# Shaping a nanobody against an actinomycete cupin

The target, a cupin from Actinomycetes: MSTGSHGDVQLENEHFRVTQWTIEPGGVIPMHRHDFEYVVIPLVTDIMHVRNADGTEIEAALQTGVSYTRPAGSEHEVSNPHSSANIVFVEVEKLA

The starting nanobody: EVQLVESGGGLVQAGGSLRLSCVASGITISNEILAWYRQPPGNERDWVATIAPGIPFYADSVKGRFTVSRDNAKNTLYLQMNSLEPEDTATYYCWDQNDEIWGQGTLVTVSS

Predicted structure:
Amino acid sequence: MSTGSHGDVQLENEHFRVTQWTIEPGGVIPMHRHDFEYVVIPLVTDIMHVRNADGTEIEAALQTGVSYTRPAGSEHEVSNPHSSANIVFVEVEKLA
Amino acid sequence: EVQLVESGGGLVQAGGSLRLSCVASGITISNEILAWYRQPPGNERDWVATIAPGIPFYADSVKGRFTVSRDNAKNTLYLQMNSLEPEDTATYYCWDQNDEIWGQGTLVTVSS
């Protein structure tokens, strides 16, 4: 039933879509593909599990307020198997 | 060109200690997110520890026994491994999150 994650779109205009994501302990954002280049802005300092479409898996560190970009075409599942706290980050997608 | 070179592996008895080094070139490690992974014989690569500015993270299996650290002056990442167990036998790899670059690995063998 529940994935243990939630996205809340904060803003969307012709240029950007801004979504805040929360992944509860043990939660997952299921496999999804990003059609647009995007910025990730972590709101917590934690470690997030990433499983890429090709099956490779990594543990990605997030640092509060330290933003990074991801290219269009990124396809992955992200989860919170390690932390007892919520993982929270904002994604800013460049639509145009 | 970013390069990561691991060293310090070897044979050690159970209960022993070993320090691994990963020397970086082509990047300055002070603000990088760097990690250690290990691949036990015949198994998939497993995450061990990550160091970022601020706080390190550890896999449950190594908490309290392993410490990741960096020496910015030597541009080197370390993994201090204490209370080693035969299950820690693996090739240890250093990894840079931003560049997605792996080192070549250094073999650690823990004998009982």

The site comprised target strand residues D46, I47, E57 to A61 and R70, with loop residues T45, Q63 and H82. The nanobody's CDR1 and CDR2 covered target D46, I47, A61 and Q63, while CDR3 reached I58, A60, A61 and R70. From the framework, Y37 hydrogen-bonded to the backbone of target E59, and W47 rested on target I47, E59 and H82.

Numbering is sequential along each chain, not by an antibody scheme. All structures and binding effects here were computed, and only experiments could confirm them. Each round changed the best nanobody so far, called the baseline.

## CDR2 and CDR3 along the target strands

Round 1, P53Y/W95D/Q97Y, was predicted to diminish binding greatly. W95 had covered target I58, Q97 had hydrogen-bonded to the backbone of target A61, and P53 had met target Q63. The variant could not be placed reliably. Putting a carboxylate beside an isoleucine was a plausible cost, though the changes were not separated.

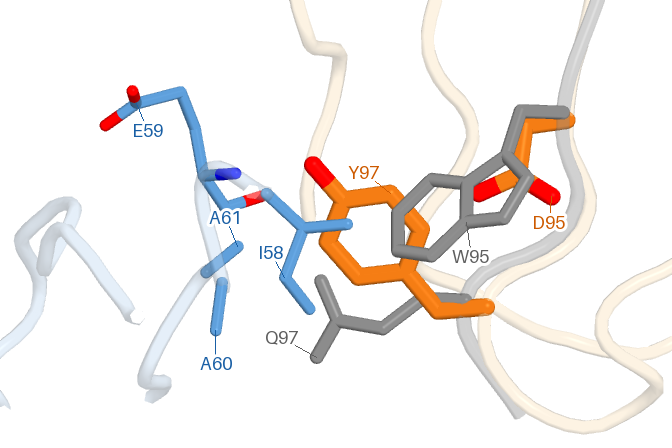
Q97Y and W95D overlaid on the earlier pose near target I58 to A61, with old side chains gray, new ones orange and target residues blue. In every panel, a dashed line is a polar contact in that particular model; the text follows the consensus of the predictions, so the two can differ.

In round 2, A52L/F57L/W95V also sharply diminished predicted binding, leaving no dependable model of the complex. A52 had touched target Q63, and F57 had lain across target D46 and I47. Losing the rings of both F57 and W95 probably removed much of the surface that fitted against the strands.

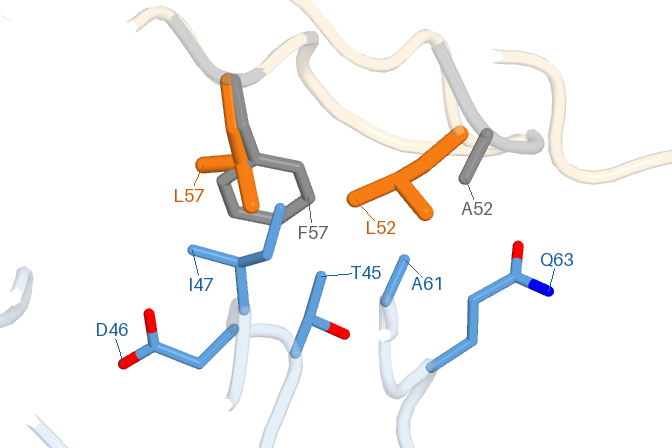
F57L and A52L superimposed on the earlier pose beside target T45, D46, I47, A61 and Q63.

T50S, in round 3, left predicted binding about the same and was not kept. Threonine had leaned on target I47, whereas serine only grazed target E59 and A61. Binder F57 picked up target A61, and binder W47 lost target H82. The threonine methyl seemed dispensable.

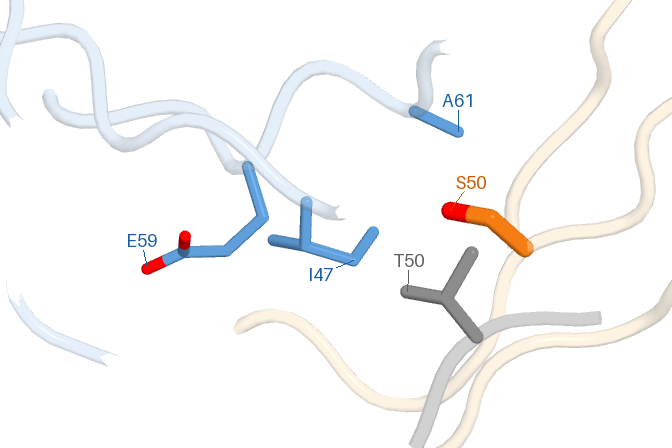
T50S among target I47, E59 and A61.

Round 4 brought I33L/P53L/F57Y and a large drop in predicted binding. The original residues had met target A61, Q63 and the D46/I47 pair, respectively. Although the replacements were chemically modest, no convincing binding mode emerged, so the responsible change could not be identified.

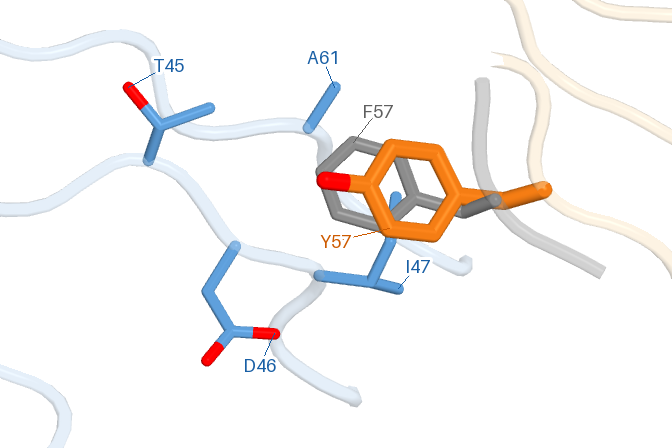
F57Y beside target T45, D46, I47 and A61.

Round 5, T50V, was predicted to diminish binding. The nanobody's placement became uncertain, and with it the contact with target I47. Valine is about the size of threonine but lacks its hydroxyl. Since serine had been tolerated, polarity appeared to matter here, although T50 had shown no hydrogen bond to the target.

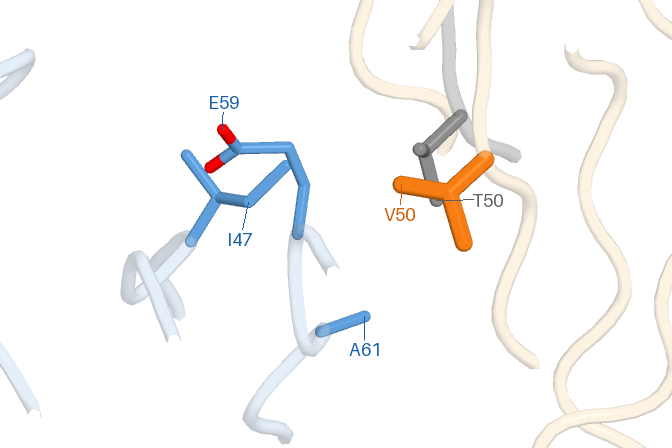
T50V near target I47, E59 and A61.

With T50P/F57L/Q97D in round 6, modelled binding diminished steeply. The changes affected T50 and F57, both on target I47, along with Q97 at the target backbone, and the pose was unresolved. Proline may have distorted the nanobody's strand, and aspartate could not donate a hydrogen bond as glutamine can.

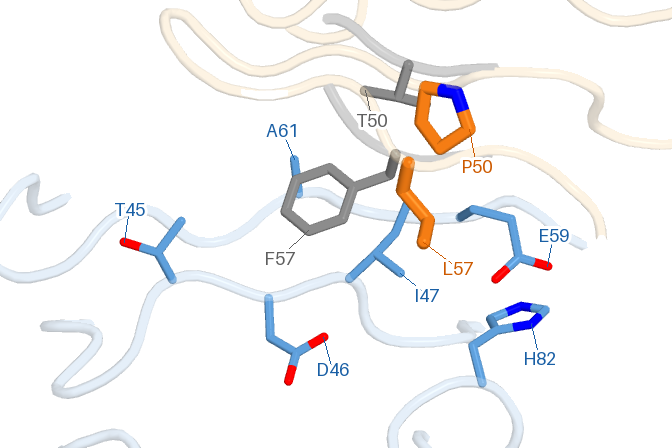
F57L and T50P mapped onto the earlier pose, with target D46, I47, E59 and H82 among their neighbours.

## The edge at target Q63 and R70

Round 7, A52L/P53R/E100D, diminished predicted binding. L52 reached target T45 and A61 as well as Q63, and R53 added a hydrogen bond to that glutamine. The shorter D100, however, lost the salt bridge E100 had made with target R70. Extra CDR2 contacts were evidently no guarantee of a better design.

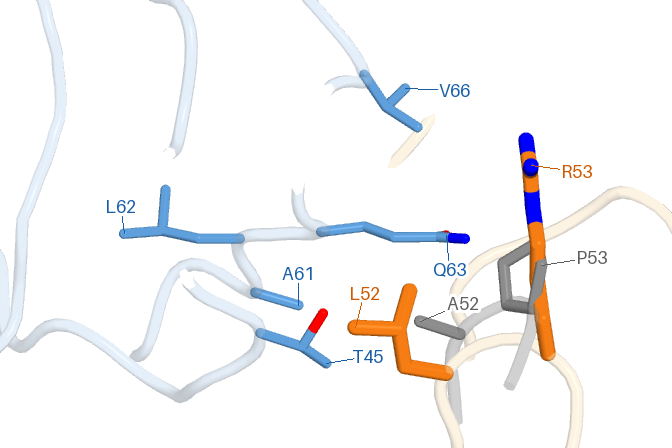
A52L and P53R beside target T45, A61, L62, Q63 and V66.

Round 8, P53G/N98L, was predicted to boost binding and became the baseline. The contacts did not explain why. Glycine merely brushed target Q63 where proline had rested on it, and neither residue at binder position 98 held the target steadily. E100 also lost its bridge to target R70, suggesting that this pairing was not essential.

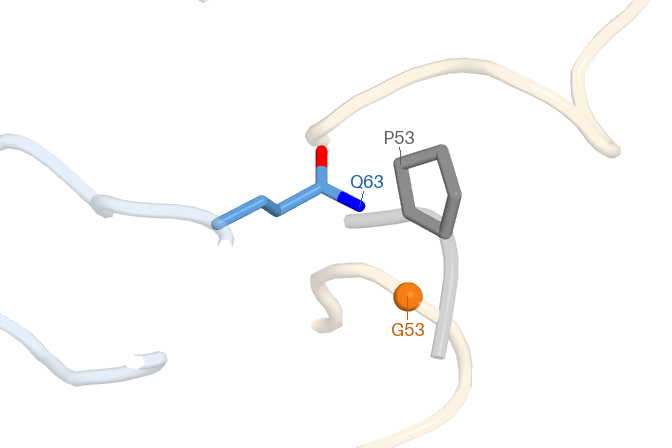
P53G next to target Q63.

## CDR2 over target T45, D46 and I47

F57Y, in round 9, diminished predicted binding. The baseline's phenylalanine spanned target T45, D46 and I47, but tyrosine gave up T45 and made no hydrogen bond to the target. Its hydroxyl may have been poorly accommodated in this loop. Binder Y37 gained target I58 and E100 regained target R70, without making up the difference.

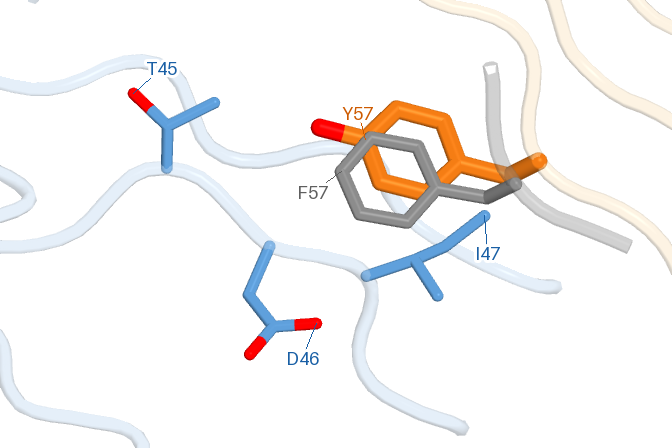
F57Y against target T45, D46 and I47.

In round 10, P56T left predicted binding essentially unchanged, and the baseline stood. Neither proline nor threonine engaged the target consistently. Elsewhere, E100 recovered its salt bridge to target R70, while Q97 lost its packing against target A61.

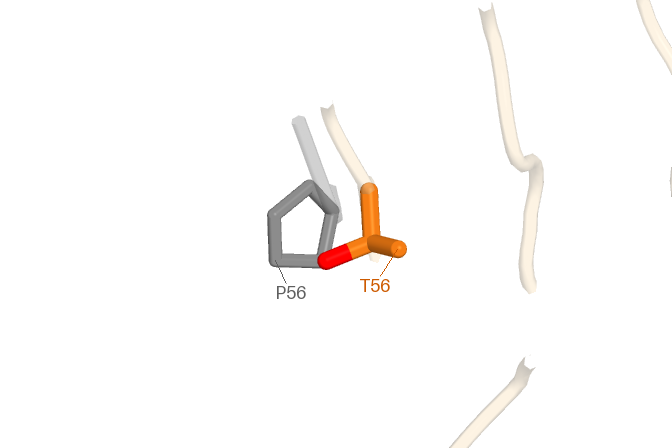
P56T, with no target residue near enough to be drawn.

Round 11, F57L/Q97M/E100L, was predicted to diminish binding severely and yielded no trustworthy pose. E100 had no stable target partner in this baseline, so the likelier costs were the F57 ring over target T45 to I47 and the Q97 amide at target A61. Methionine has similar reach but cannot replace that polar group.

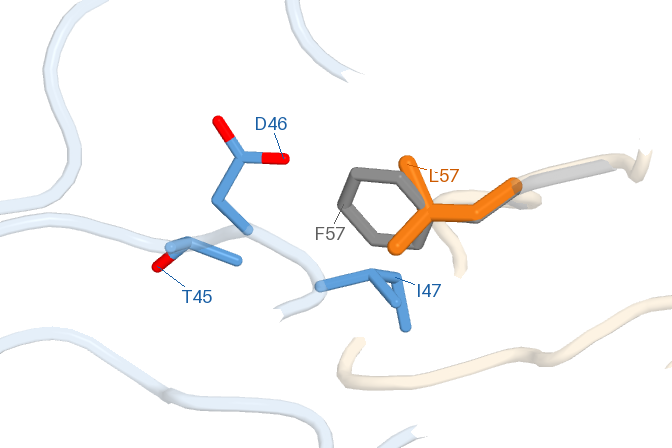
F57L placed on the earlier pose by target T45, D46 and I47.

Predicted binding also fell heavily with G53V/F57L/L98Q in round 12, and the complex was again ill defined. G53 had only skimmed target Q63 and L98 had no lasting contact, which pointed to F57 and its hold on target T45 to I47. Every variant containing F57L fared badly, though that change was never tested alone.

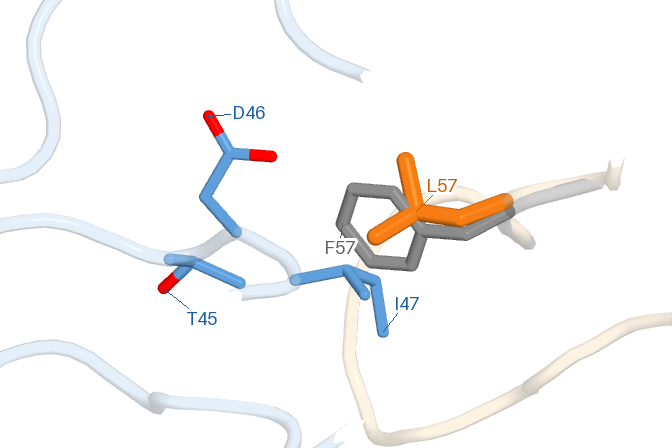
F57L overlaid on the earlier pose, facing target T45, D46 and I47.

In round 13, I55V boosted predicted binding and was carried forward. Both side chains sat against target T45. Valine kept the branched, nonpolar character with one carbon fewer and may have fitted more comfortably, but the contacts revealed no difference.

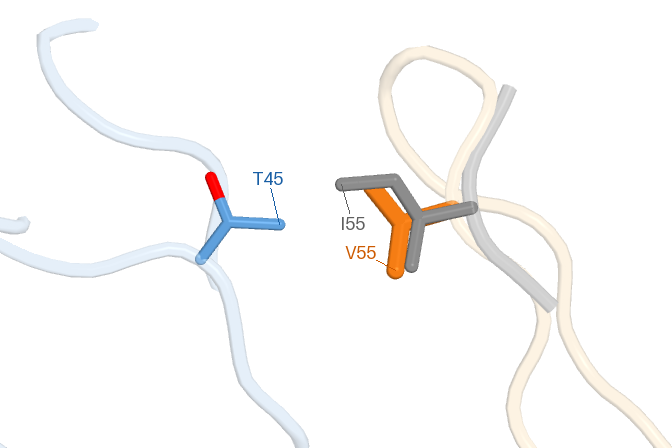
I55V beside target T45.

Round 14 applied F57Y to this new baseline, and predicted binding diminished greatly. Tyrosine retained target I47 but lost T45 and D46, and binder V55 also came off target T45. The added hydroxyl thus seemed to unsettle the neighbouring loop as well as its own ring.

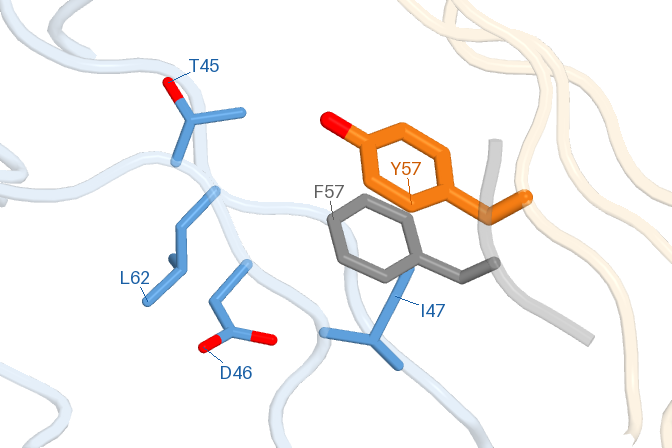
F57Y with target T45, D46, I47 and L62.

## The surface around target A61

T50F, in round 15, was predicted to diminish binding strongly. Threonine had fitted against target I47, whereas the phenylalanine variant had no reliable placement. Taken with serine and valine, this suggested a confined position suited to a small, polar side chain.

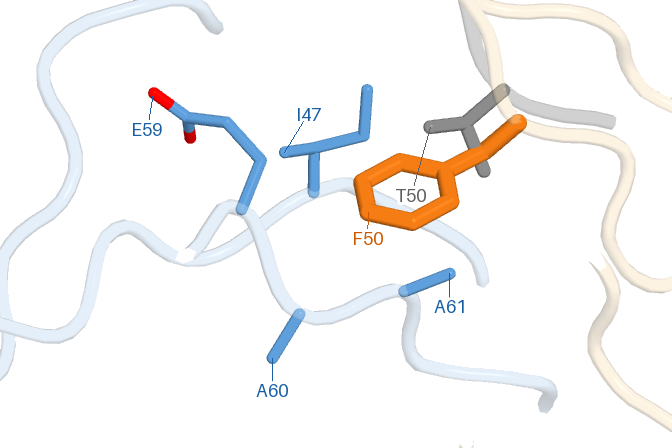
T50F amid target I47, E59, A60 and A61.

In round 16, I33D diminished modelled binding. Aspartate kept isoleucine's contacts with target A61 and Q63 and added a hydrogen bond to Q63. That bond probably did not repay the cost of stripping water from a charge beside the alanine methyl.

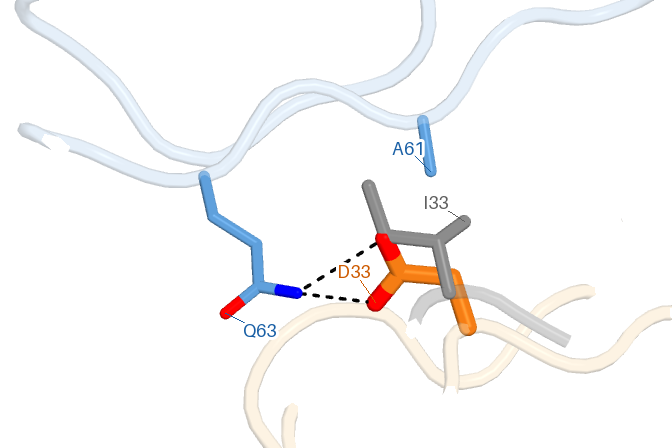
I33D against target A61 and Q63.

## The binder loops and the target backbone

Round 17, G53P/F57Y, greatly diminished predicted binding. Proline had originally met target Q63 more fully than glycine did, but restoring it did not rescue the tyrosine variant. No credible pose remained to show what became of the contacts with target T45 to I47.

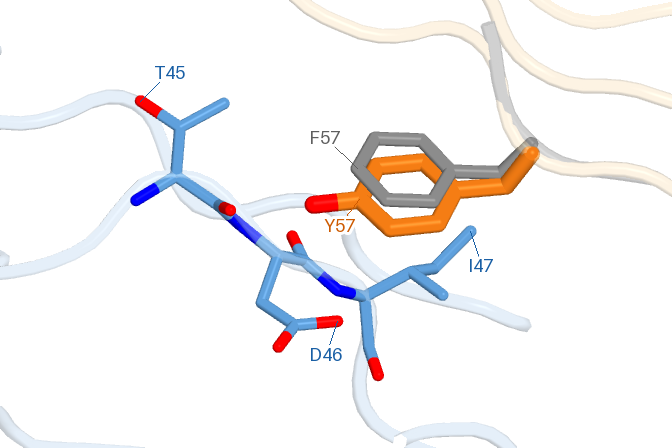
F57Y superimposed on the earlier pose near target T45, D46 and I47.

Round 18, G53P/P56T/F57Y, was predicted to boost binding and became the baseline. P53 rested on target Q63 again, and Y57 lay on target D46 and I47 while hydrogen-bonding to the D46 backbone. Neither V55 nor Y57 held target T45. Only P56T distinguished this variant from round 17, so it was decisive in this setting despite having no steady target contact. Removing that proline perhaps freed the loop to present the tyrosine to a backbone partner.

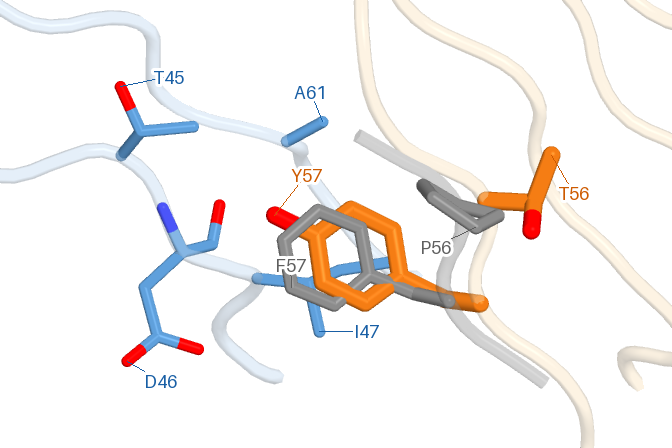
F57Y and P56T near target T45, D46, I47 and A61.

Round 19, P53T/Y57V/Q97K, sharply diminished predicted binding and left the pose uncertain. It replaced the proline on target Q63 and the residues bonded to the backbone of target D46 and A61. Valine lacked tyrosine's ring and hydroxyl, and charged lysine was probably a poor substitute for the glutamine amide.

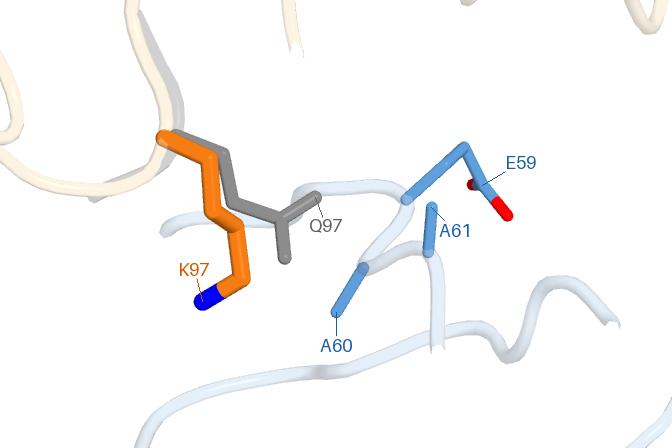
Q97K set on the earlier pose beside target E59, A60 and A61.

## What this cupin surface wants

The best design came from round 18. It carried I55V/P56T/F57Y/N98L relative to the start, had a confidently modelled interface, and was predicted to bind far better.

Its sequence: EVQLVESGGGLVQAGGSLRLSCVASGITISNEILAWYRQPPGNERDWVATIAPGVTYYADSVKGRFTVSRDNAKNTLYLQMNSLEPEDTATYYCWDQLDEIWGQGTLVTVSS

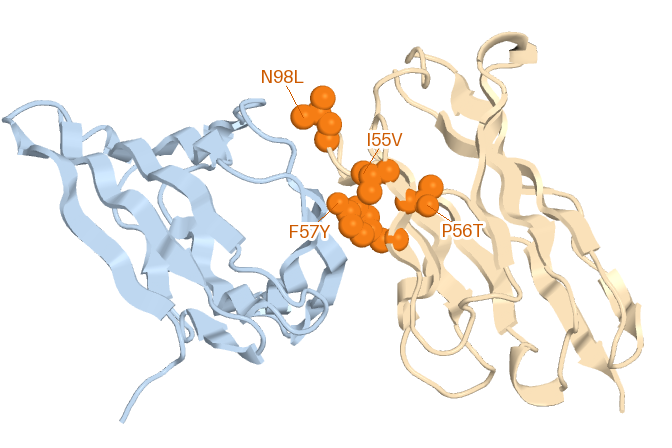
The whole final complex, with the target pale blue, the nanobody pale orange and side chains that differ from the start as orange spheres.

The predictions favored nonpolar cover for the target strands, combined with hydrogen bonds to their backbone. Binder W47 and W95 covered target I47 and I58, while binder Y37, Y57 and Q97 bonded to the backbone of target E59, D46 and A61. Support for Y37 and W47 was purely structural, and W95 and Q97 were changed only in combinations.

On the binder, the predictions preferred nonpolar isoleucine to aspartate at 33, a small hydroxyl-bearing residue at 50, valine at 55 and an aromatic ring at 57. Tyrosine at 57 was favored only in the design that also had T56; with P56, phenylalanine did better. They argued against bulk at 50, smaller aliphatic replacements for the interface rings, and new charges against nonpolar target residues. Extra hydrogen bonds to target Q63 and the salt bridge to target R70 were poor guides to predicted binding.